Scientist: The target is a DUF3168 domain-containing protein: MRHPTAVVVSCLKKWFVGSEYEKVHVATKVPANIHGPVVRVDSAPPNRETPITDRTRIMLQAYGDDDQACVDLLAACLDGLEMAYRADLAVMAWETDTEPYNFPDPDRPGVVRWQAAGTLWTTLS

The starting nanobody is: QWQLVESGGGLVQAGGSLRLSCTASGFTLADYGSGWYRQTAGNEREWVAFINPGPGNRYADSVKGRFTISRDNAKNTVYLQMNSLKPEDTAVYYCAAVEWDEDDEDVSLTYYWGQGTPVTVSS

The predicted pose of the binder on its target:
Amino acid sequence: MRHPTAVVVSCLKKWFVGSEYEKVHVATKVPANIHGPVVRVDSAPPNRETPITDRTRIMLQAYGDDDQACVDLLAACLDGLEMAYRADLAVMAWETDTEPYNFPDPDRPGVVRWQAAGTLWTTLS
Amino acid sequence: QWQLVESGGGLVQAGGSLRLSCTASGFTLADYGSGWYRQTAGNEREWVAFINPGPGNRYADSVKGRFTISRDNAKNTVYLQMNSLKPEDTAVYYCAAVEWDEDDEDVSLTYYWGQGTPVTVSS
């Protein structure tokens, strides 16, 4: 049984294979030294909606070279999550809640970071 | 043992067409993501087109509208139909299959490559 952030990481990695984003680093933790584009997947705690389904707010943070690159990367992530139900049996649905917006990292001044957010519905079986 | 064998490359004039084929043995191609990459001398291999078990075929911007990827599961073969060829399409074309390992919290990717089929587009 995978945590919803692991489900999102798996779906995004698979979505990026055979695309211009193939080399993007997708993970739940940001490396200490950022070398190229990164998508960090974070979440609020899952909410159990039924005995076998969870609803989870997911936050996606893109680190990249410039504002437009981060926006485009996040848009590609959102596209992949909208299609994730076709690629992963655990995924029931995705709904984008917040489109990409500028989200500077106070611990990394001068690094471009943007955020998007949505809701992931998963089944336990 | 897993193998991918490309064929169909050759010499063609600009504006022409070629159809590349990649036949898998030792595994069922439809169970994996697969696609085409190309490489010119001194450069990194670049993605061209990809088909996965899920939705949607994908294409690099430089080939959209001209190239079409397809798969014949009965023949365990993936194809690249290349139309309206340009001299900049000249490269060695490689077939790849991608294996996902999802047993843990991270996804590990393993690429399997063919030997390549050269394509030359003359002006």

Colleague: All structures and binding effects here are model predictions, so experiments might show something different.

Scientist: Numbering sequentially along each chain, what do the binder replacements Glu102Ile and Leu109Asp do in CDR3?

Colleague: They are predicted to be harmful. Glu102 forms a salt bridge with the target's Lys14, and Leu109 rests against its Val17. The variant has no reliable placement, but losing that charge pair and putting a carboxylate beside valine are both plausible costs. The starting nanobody remains the working design.

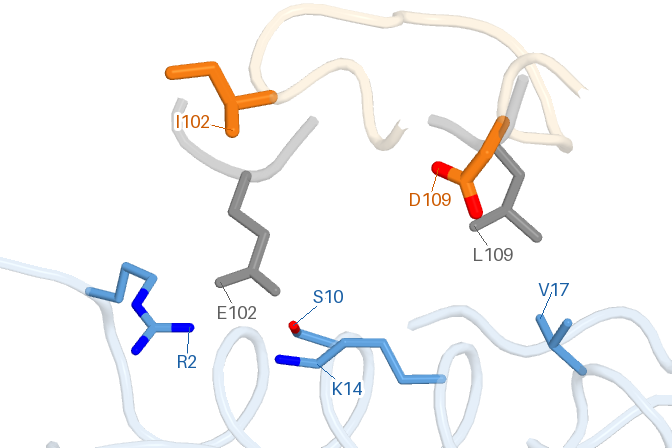
Glu102Ile and Leu109Asp are overlaid on the earlier pose, with old side chains gray, new ones orange, and target Arg2, Ser10, Lys14 and Val17 blue. The close-ups each come from a single predicted structure, whose polar contacts are dashed; the discussion ignores those that don't recur across predictions.

Scientist: What about Gly56Tyr in CDR2, with Trp100Tyr in CDR3?

Colleague: That pair is predicted to be helpful, and both enter the working design. Gly56 has no steady partner, whereas Tyr56 lies against the target's helical Trp15 and Met83, probably burying hydrophobic surface. Tyr100 keeps tryptophan's contact with target Lys14 and adds Val17. Either replacement could contribute.

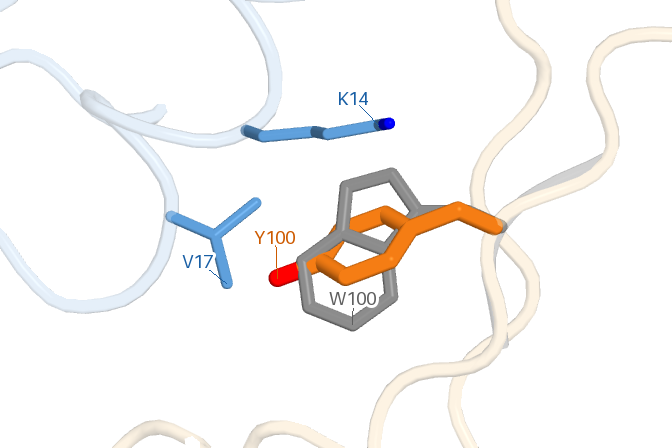
Trp100Tyr is shown with target Lys14 and Val17.

Scientist: And Arg58Asn in CDR2, with Glu105Asp in CDR3?

Colleague: The prediction is harmful, so neither stays. Arg58 lies against target Trp15 and hydrogen-bonds to its backbone, while Glu105 only grazes target Ala6. The new contacts are uncertain, though asparagine may be too short to stand in for arginine.

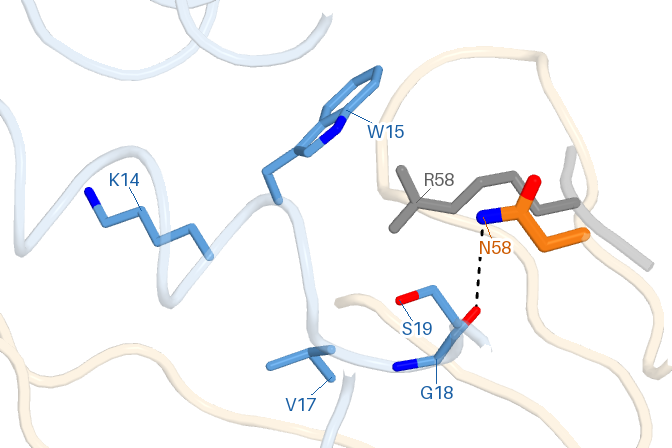
Arg58Asn appears near target Lys14, Trp15, Val17 and Gly18.

Scientist: Suppose Arg58Asn comes with Glu102Asp instead?

Colleague: This too is predicted to be harmful and is dropped. In the working design, Glu102 forms salt bridges with target Arg2 and Lys14 and a hydrogen bond with Ser10. No dependable pose emerges for the variant. Suspicion falls on the recurring Arg58Asn, although it is not tested alone.

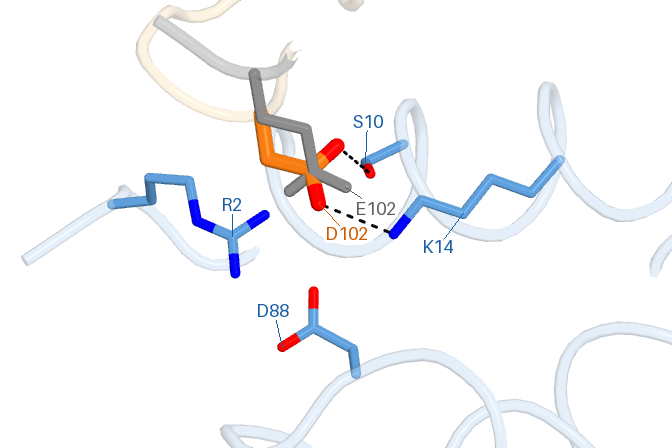
Glu102Asp is drawn with target Arg2, Ser10, Lys14 and Asp88.

Scientist: How does a round with Tyr100Trp and Val107Tyr go?

Colleague: It comes out as harmful in the prediction, leaving the working design unchanged. Val107, in CDR3, fits against Ser10 and Lys13 on a target helix, and its backbone hydrogen-bonds to Lys13. A bulky tyrosine might disrupt that close approach, but the variant's placement is too uncertain to tell.

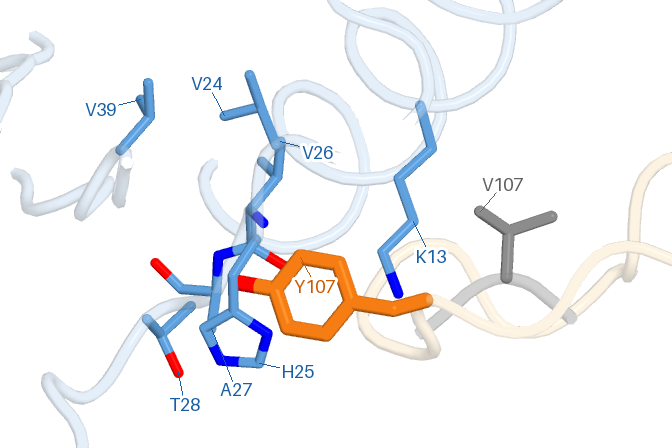
Val107Tyr is overlaid on the earlier pose, with target Lys13, Val24, His25 and Val26.

Scientist: What happens with Tyr100Leu and Asp106Glu?

Colleague: They are predicted to be very harmful, and both are discarded. Leucine removes the ring lying against target Lys14 and Val17. Glutamate keeps the charge that pairs CDR3's Asp106 with target Lys13, but its extra length may fit poorly. Without a trustworthy pose, both explanations are tentative.

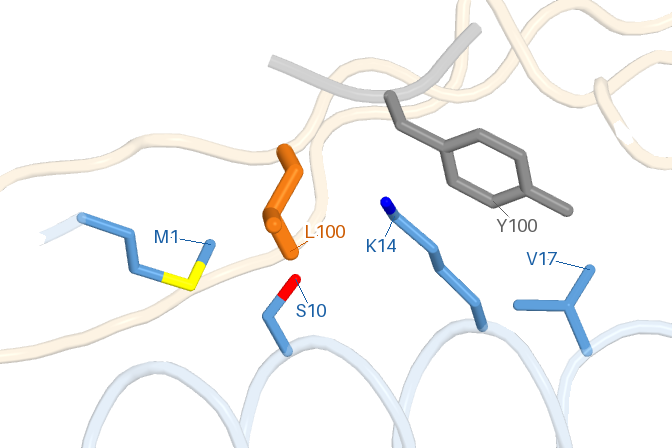
Tyr100Leu is shown with target Met1, Ser10, Lys14 and Val17.

Scientist: And Tyr56Asn together with Tyr100Gly?

Colleague: Strongly harmful, by the prediction, so the tyrosines stay. The variant cannot be placed with confidence. It plausibly loses aromatic packing against target Trp15 and Met83 as well as Lys14 and Val17, and glycine may also loosen CDR3.

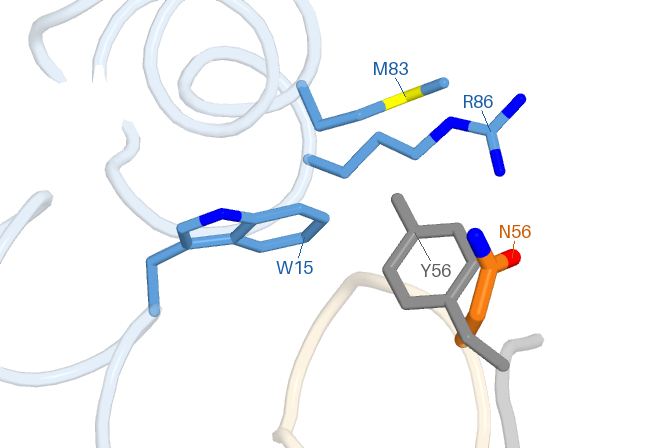
Tyr56Asn appears beside target Trp15, Met83 and Arg86.

Scientist: What about Pro55Glu in CDR2, with Tyr100Trp?

Colleague: These are predicted to be harmless but bring no gain, so the working design stands. Pro55 sits against target Arg86, which Glu55 only brushes despite its complementary charge. Trp100 retains target Lys14 but loses Val17. This tolerance of tryptophan suggests that Gly56Tyr drives the earlier gain, and Val107Tyr the earlier loss.

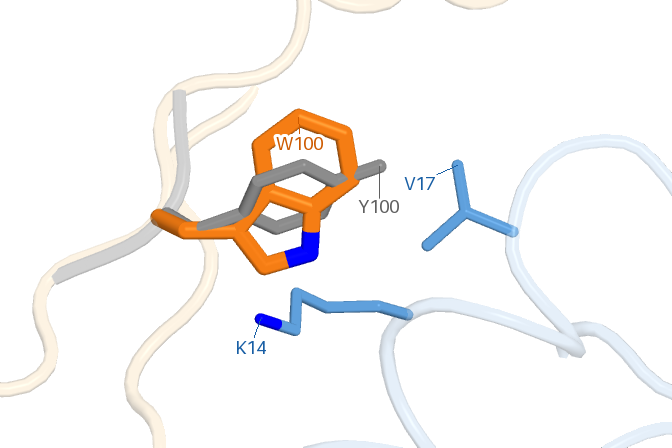
Tyr100Trp is drawn with target Lys14 and Val17.

Scientist: How do Glu102Asp and Val107Thr fare?

Colleague: They are predicted to be very helpful, and both are carried forward. Asp102 keeps the salt bridges to target Arg2 and Lys14 and the hydrogen bond to Ser10, though it remains near the target's like-charged Asp88. Thr107 preserves the backbone bond to target Lys13 and adds a hydrogen bond to Ser10. A hydroxyl on a valine-sized side chain may explain the gain, but the credit cannot be divided. Asn58 now looks more likely to be the earlier problem.

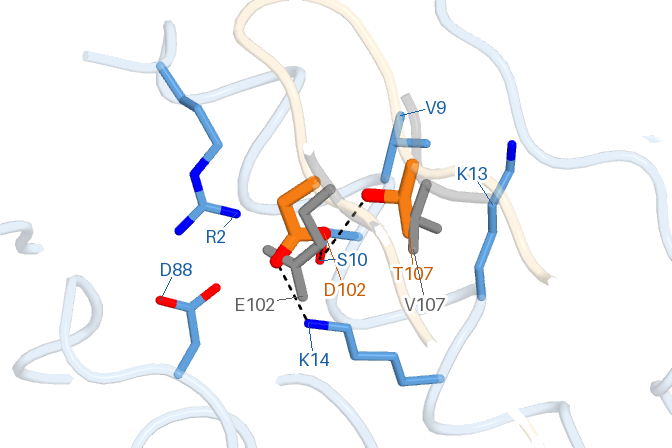
Glu102Asp and Val107Thr are shown with target Arg2, Ser10, Lys13, Lys14 and Asp88.

Scientist: What follows from Tyr56Leu and Thr107Arg?

Colleague: A very harmful effect is predicted, and neither is kept. No clear pose emerges. Leucine may cover target Trp15 and Met83 less well than a ring, while arginine removes the hydroxyl that bonds to target Ser10 and brings positive charge near Lys13 and Lys14.

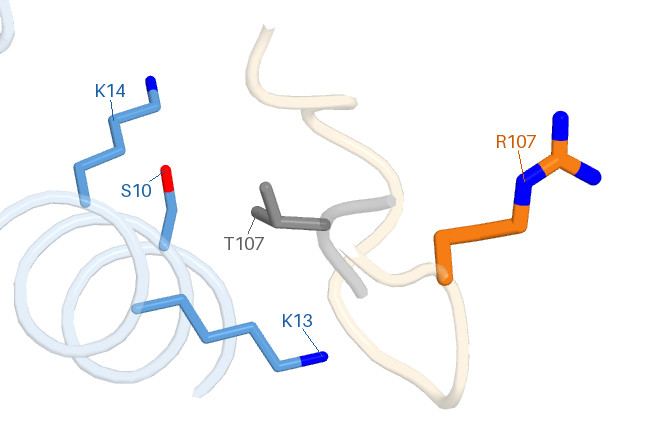
Thr107Arg is overlaid on the earlier pose beside target Ser10, Lys13 and Lys14.

Scientist: And Arg58Phe with Asp102Gln?

Colleague: This round is also predicted to be very harmful, so the working design holds. The new contacts are unresolved, but phenylalanine's side chain cannot hydrogen-bond to the backbone of target Trp15, and neutral glutamine cannot form salt bridges with target Arg2 or Lys14.

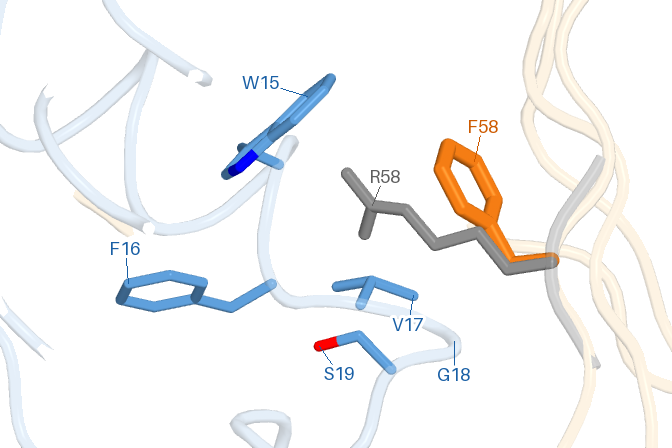
Arg58Phe is overlaid on the earlier pose near target Trp15, Phe16, Val17 and Gly18.

Scientist: What do Gly54Phe in CDR2 and Tyr111Phe in CDR3 do?

Colleague: The prediction is that they are very helpful, and both join the working design. Where glycine has no lasting contact, Phe54 nestles among the target's helical Lys14, Trp15, Met83, Arg86 and Ala87. The binder's Pro53 now meets Lys14 too. Phe111 gives up tyrosine's hydrogen bond to target Glu22 and rests on Val17. Added nonpolar burial around Phe54 is a likely explanation, though Phe111 may share the credit.

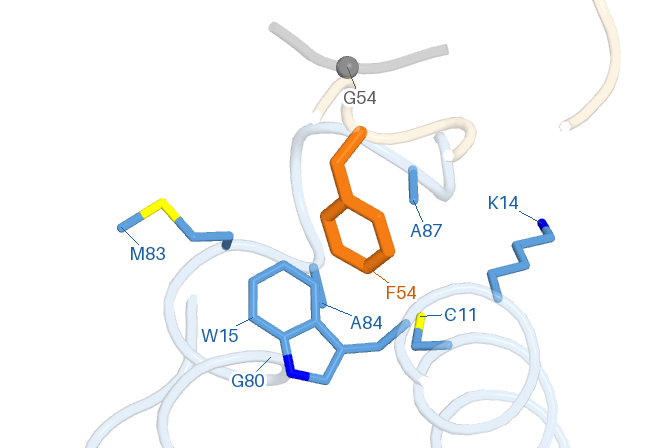
Gly54Phe appears among target Lys14, Trp15, Met83 and Ala87.

Scientist: How about Phe50Ser in CDR2, with Tyr100Asn?

Colleague: They are predicted to be harmful and are set aside. Phe50 covers Val17 and Gly18 in a target loop, whereas Ser50 hydrogen-bonds to Gly18's backbone. Asn100 loses target Lys14 and Val17 and scarcely reaches Lys13. The binder shifts, so that its Asn52 bonds to target Trp15's backbone and its Phe54 gains target Gly80 and Ala84. However, framework Tyr37 loses its hydrogen bond and packing with target Glu22, and framework Glu44 its salt bridge with target Lys23. The losses apparently outweigh the gains.

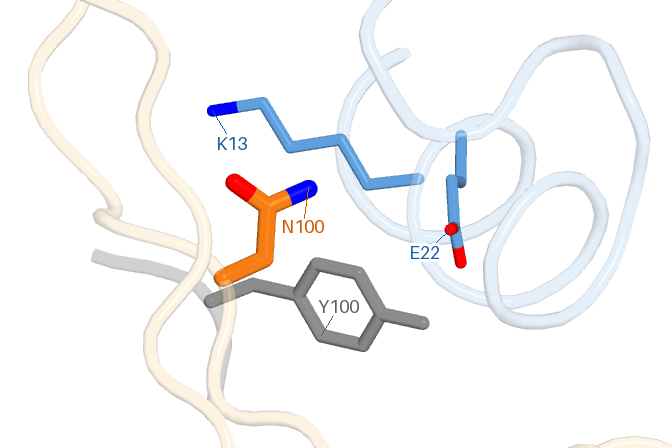
Tyr100Asn is shown near target Lys13 and Glu22, with the old binder overlaid on the new pose.

Scientist: And Phe50His with Leu109Trp?

Colleague: Very harmful, according to the prediction, so neither is adopted. His50 keeps the loop packing and bonds to target Val17's backbone. Leu109 by now only skims target Lys13, while Trp109 lies against Lys13, Val17 and Glu22, bonding to Glu22's backbone. These local gains do not explain the outcome. The cost may come from another shift, which again breaks the framework contacts with Glu22 and Lys23.

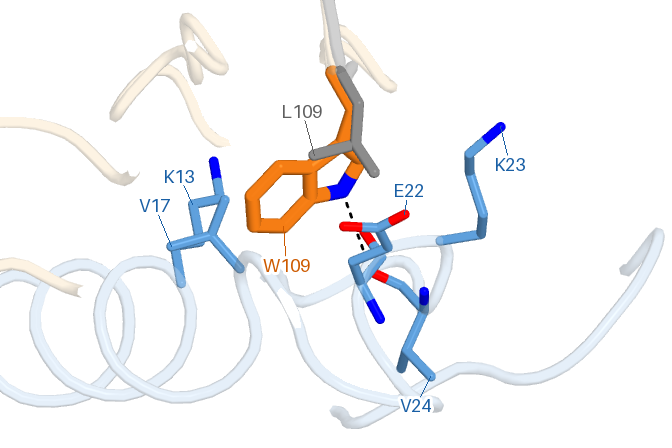
Leu109Trp is shown near target Lys13, Val17 and Glu22, with the old binder overlaid on the new pose.

Scientist: What about Phe50Asn with Thr107Arg?

Colleague: That pair is predicted to be very harmful and is not kept. Asn50 touches target Gly18 but trades packing on Val17 for a bond to its backbone. Arg107 leaves target Ser10 and Lys13 for His25 and the backbone of Lys23. The binder shifts and loses the same framework contacts. Each of these shifted variants lacks Phe50, suggesting that it helps seat the nanobody, though it never changes alone.

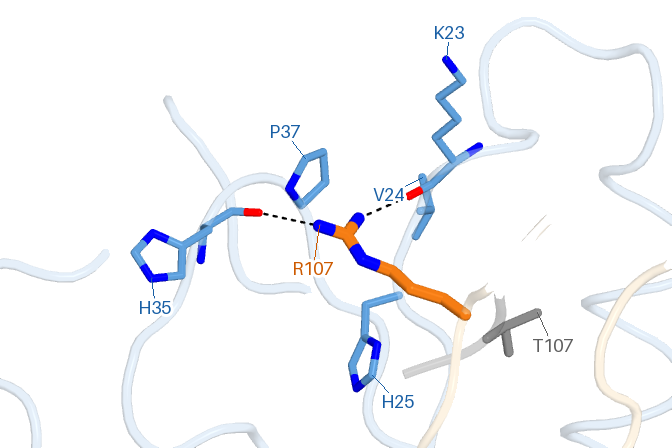
Thr107Arg is shown near target Lys23 and His25, with the old binder overlaid on the new pose.

Scientist: Which design is best overall?

Colleague: The working design with Gly54Phe, Gly56Tyr, Trp100Tyr, Glu102Asp, Val107Thr and Tyr111Phe is predicted to be far better than the start, with a confidently modelled interface: QWQLVESGGGLVQAGGSLRLSCTASGFTLADYGSGWYRQTAGNEREWVAFINPFPYNRYADSVKGRFTISRDNAKNTVYLQMNSLKPEDTAVYYCAAVEYDDDDEDTSLTFYWGQGTPVTVSS

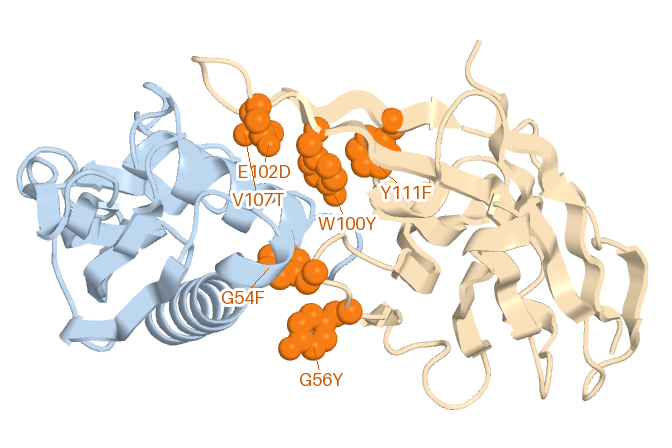
The final complex shows the target in pale blue and the binder in pale orange, with replaced side chains as orange spheres.

Scientist: So what does this target want from a binder?

Colleague: The predictions favor aromatic rings at binder positions 54 and 56 against target Trp15 and Met83, and at 50, 100 and 111 around target Val17. They favor an acidic residue at 102 for target Lys14, a small hydroxyl-bearing one at 107 for target Ser10, and arginine at 58 to reach Trp15's backbone. Framework Tyr37, Glu44 and Trp47 hold the target loop from Gly18 to Lys23.

Because the replacements come in pairs, these individual preferences are inferences. The predictions argue against bulky side chains at 107, removing the charge at 102, dropping the rings at 56 or 100, and trading Phe50 for polar residues. A new hydrogen bond appears to be poor compensation when the framework loses its hold.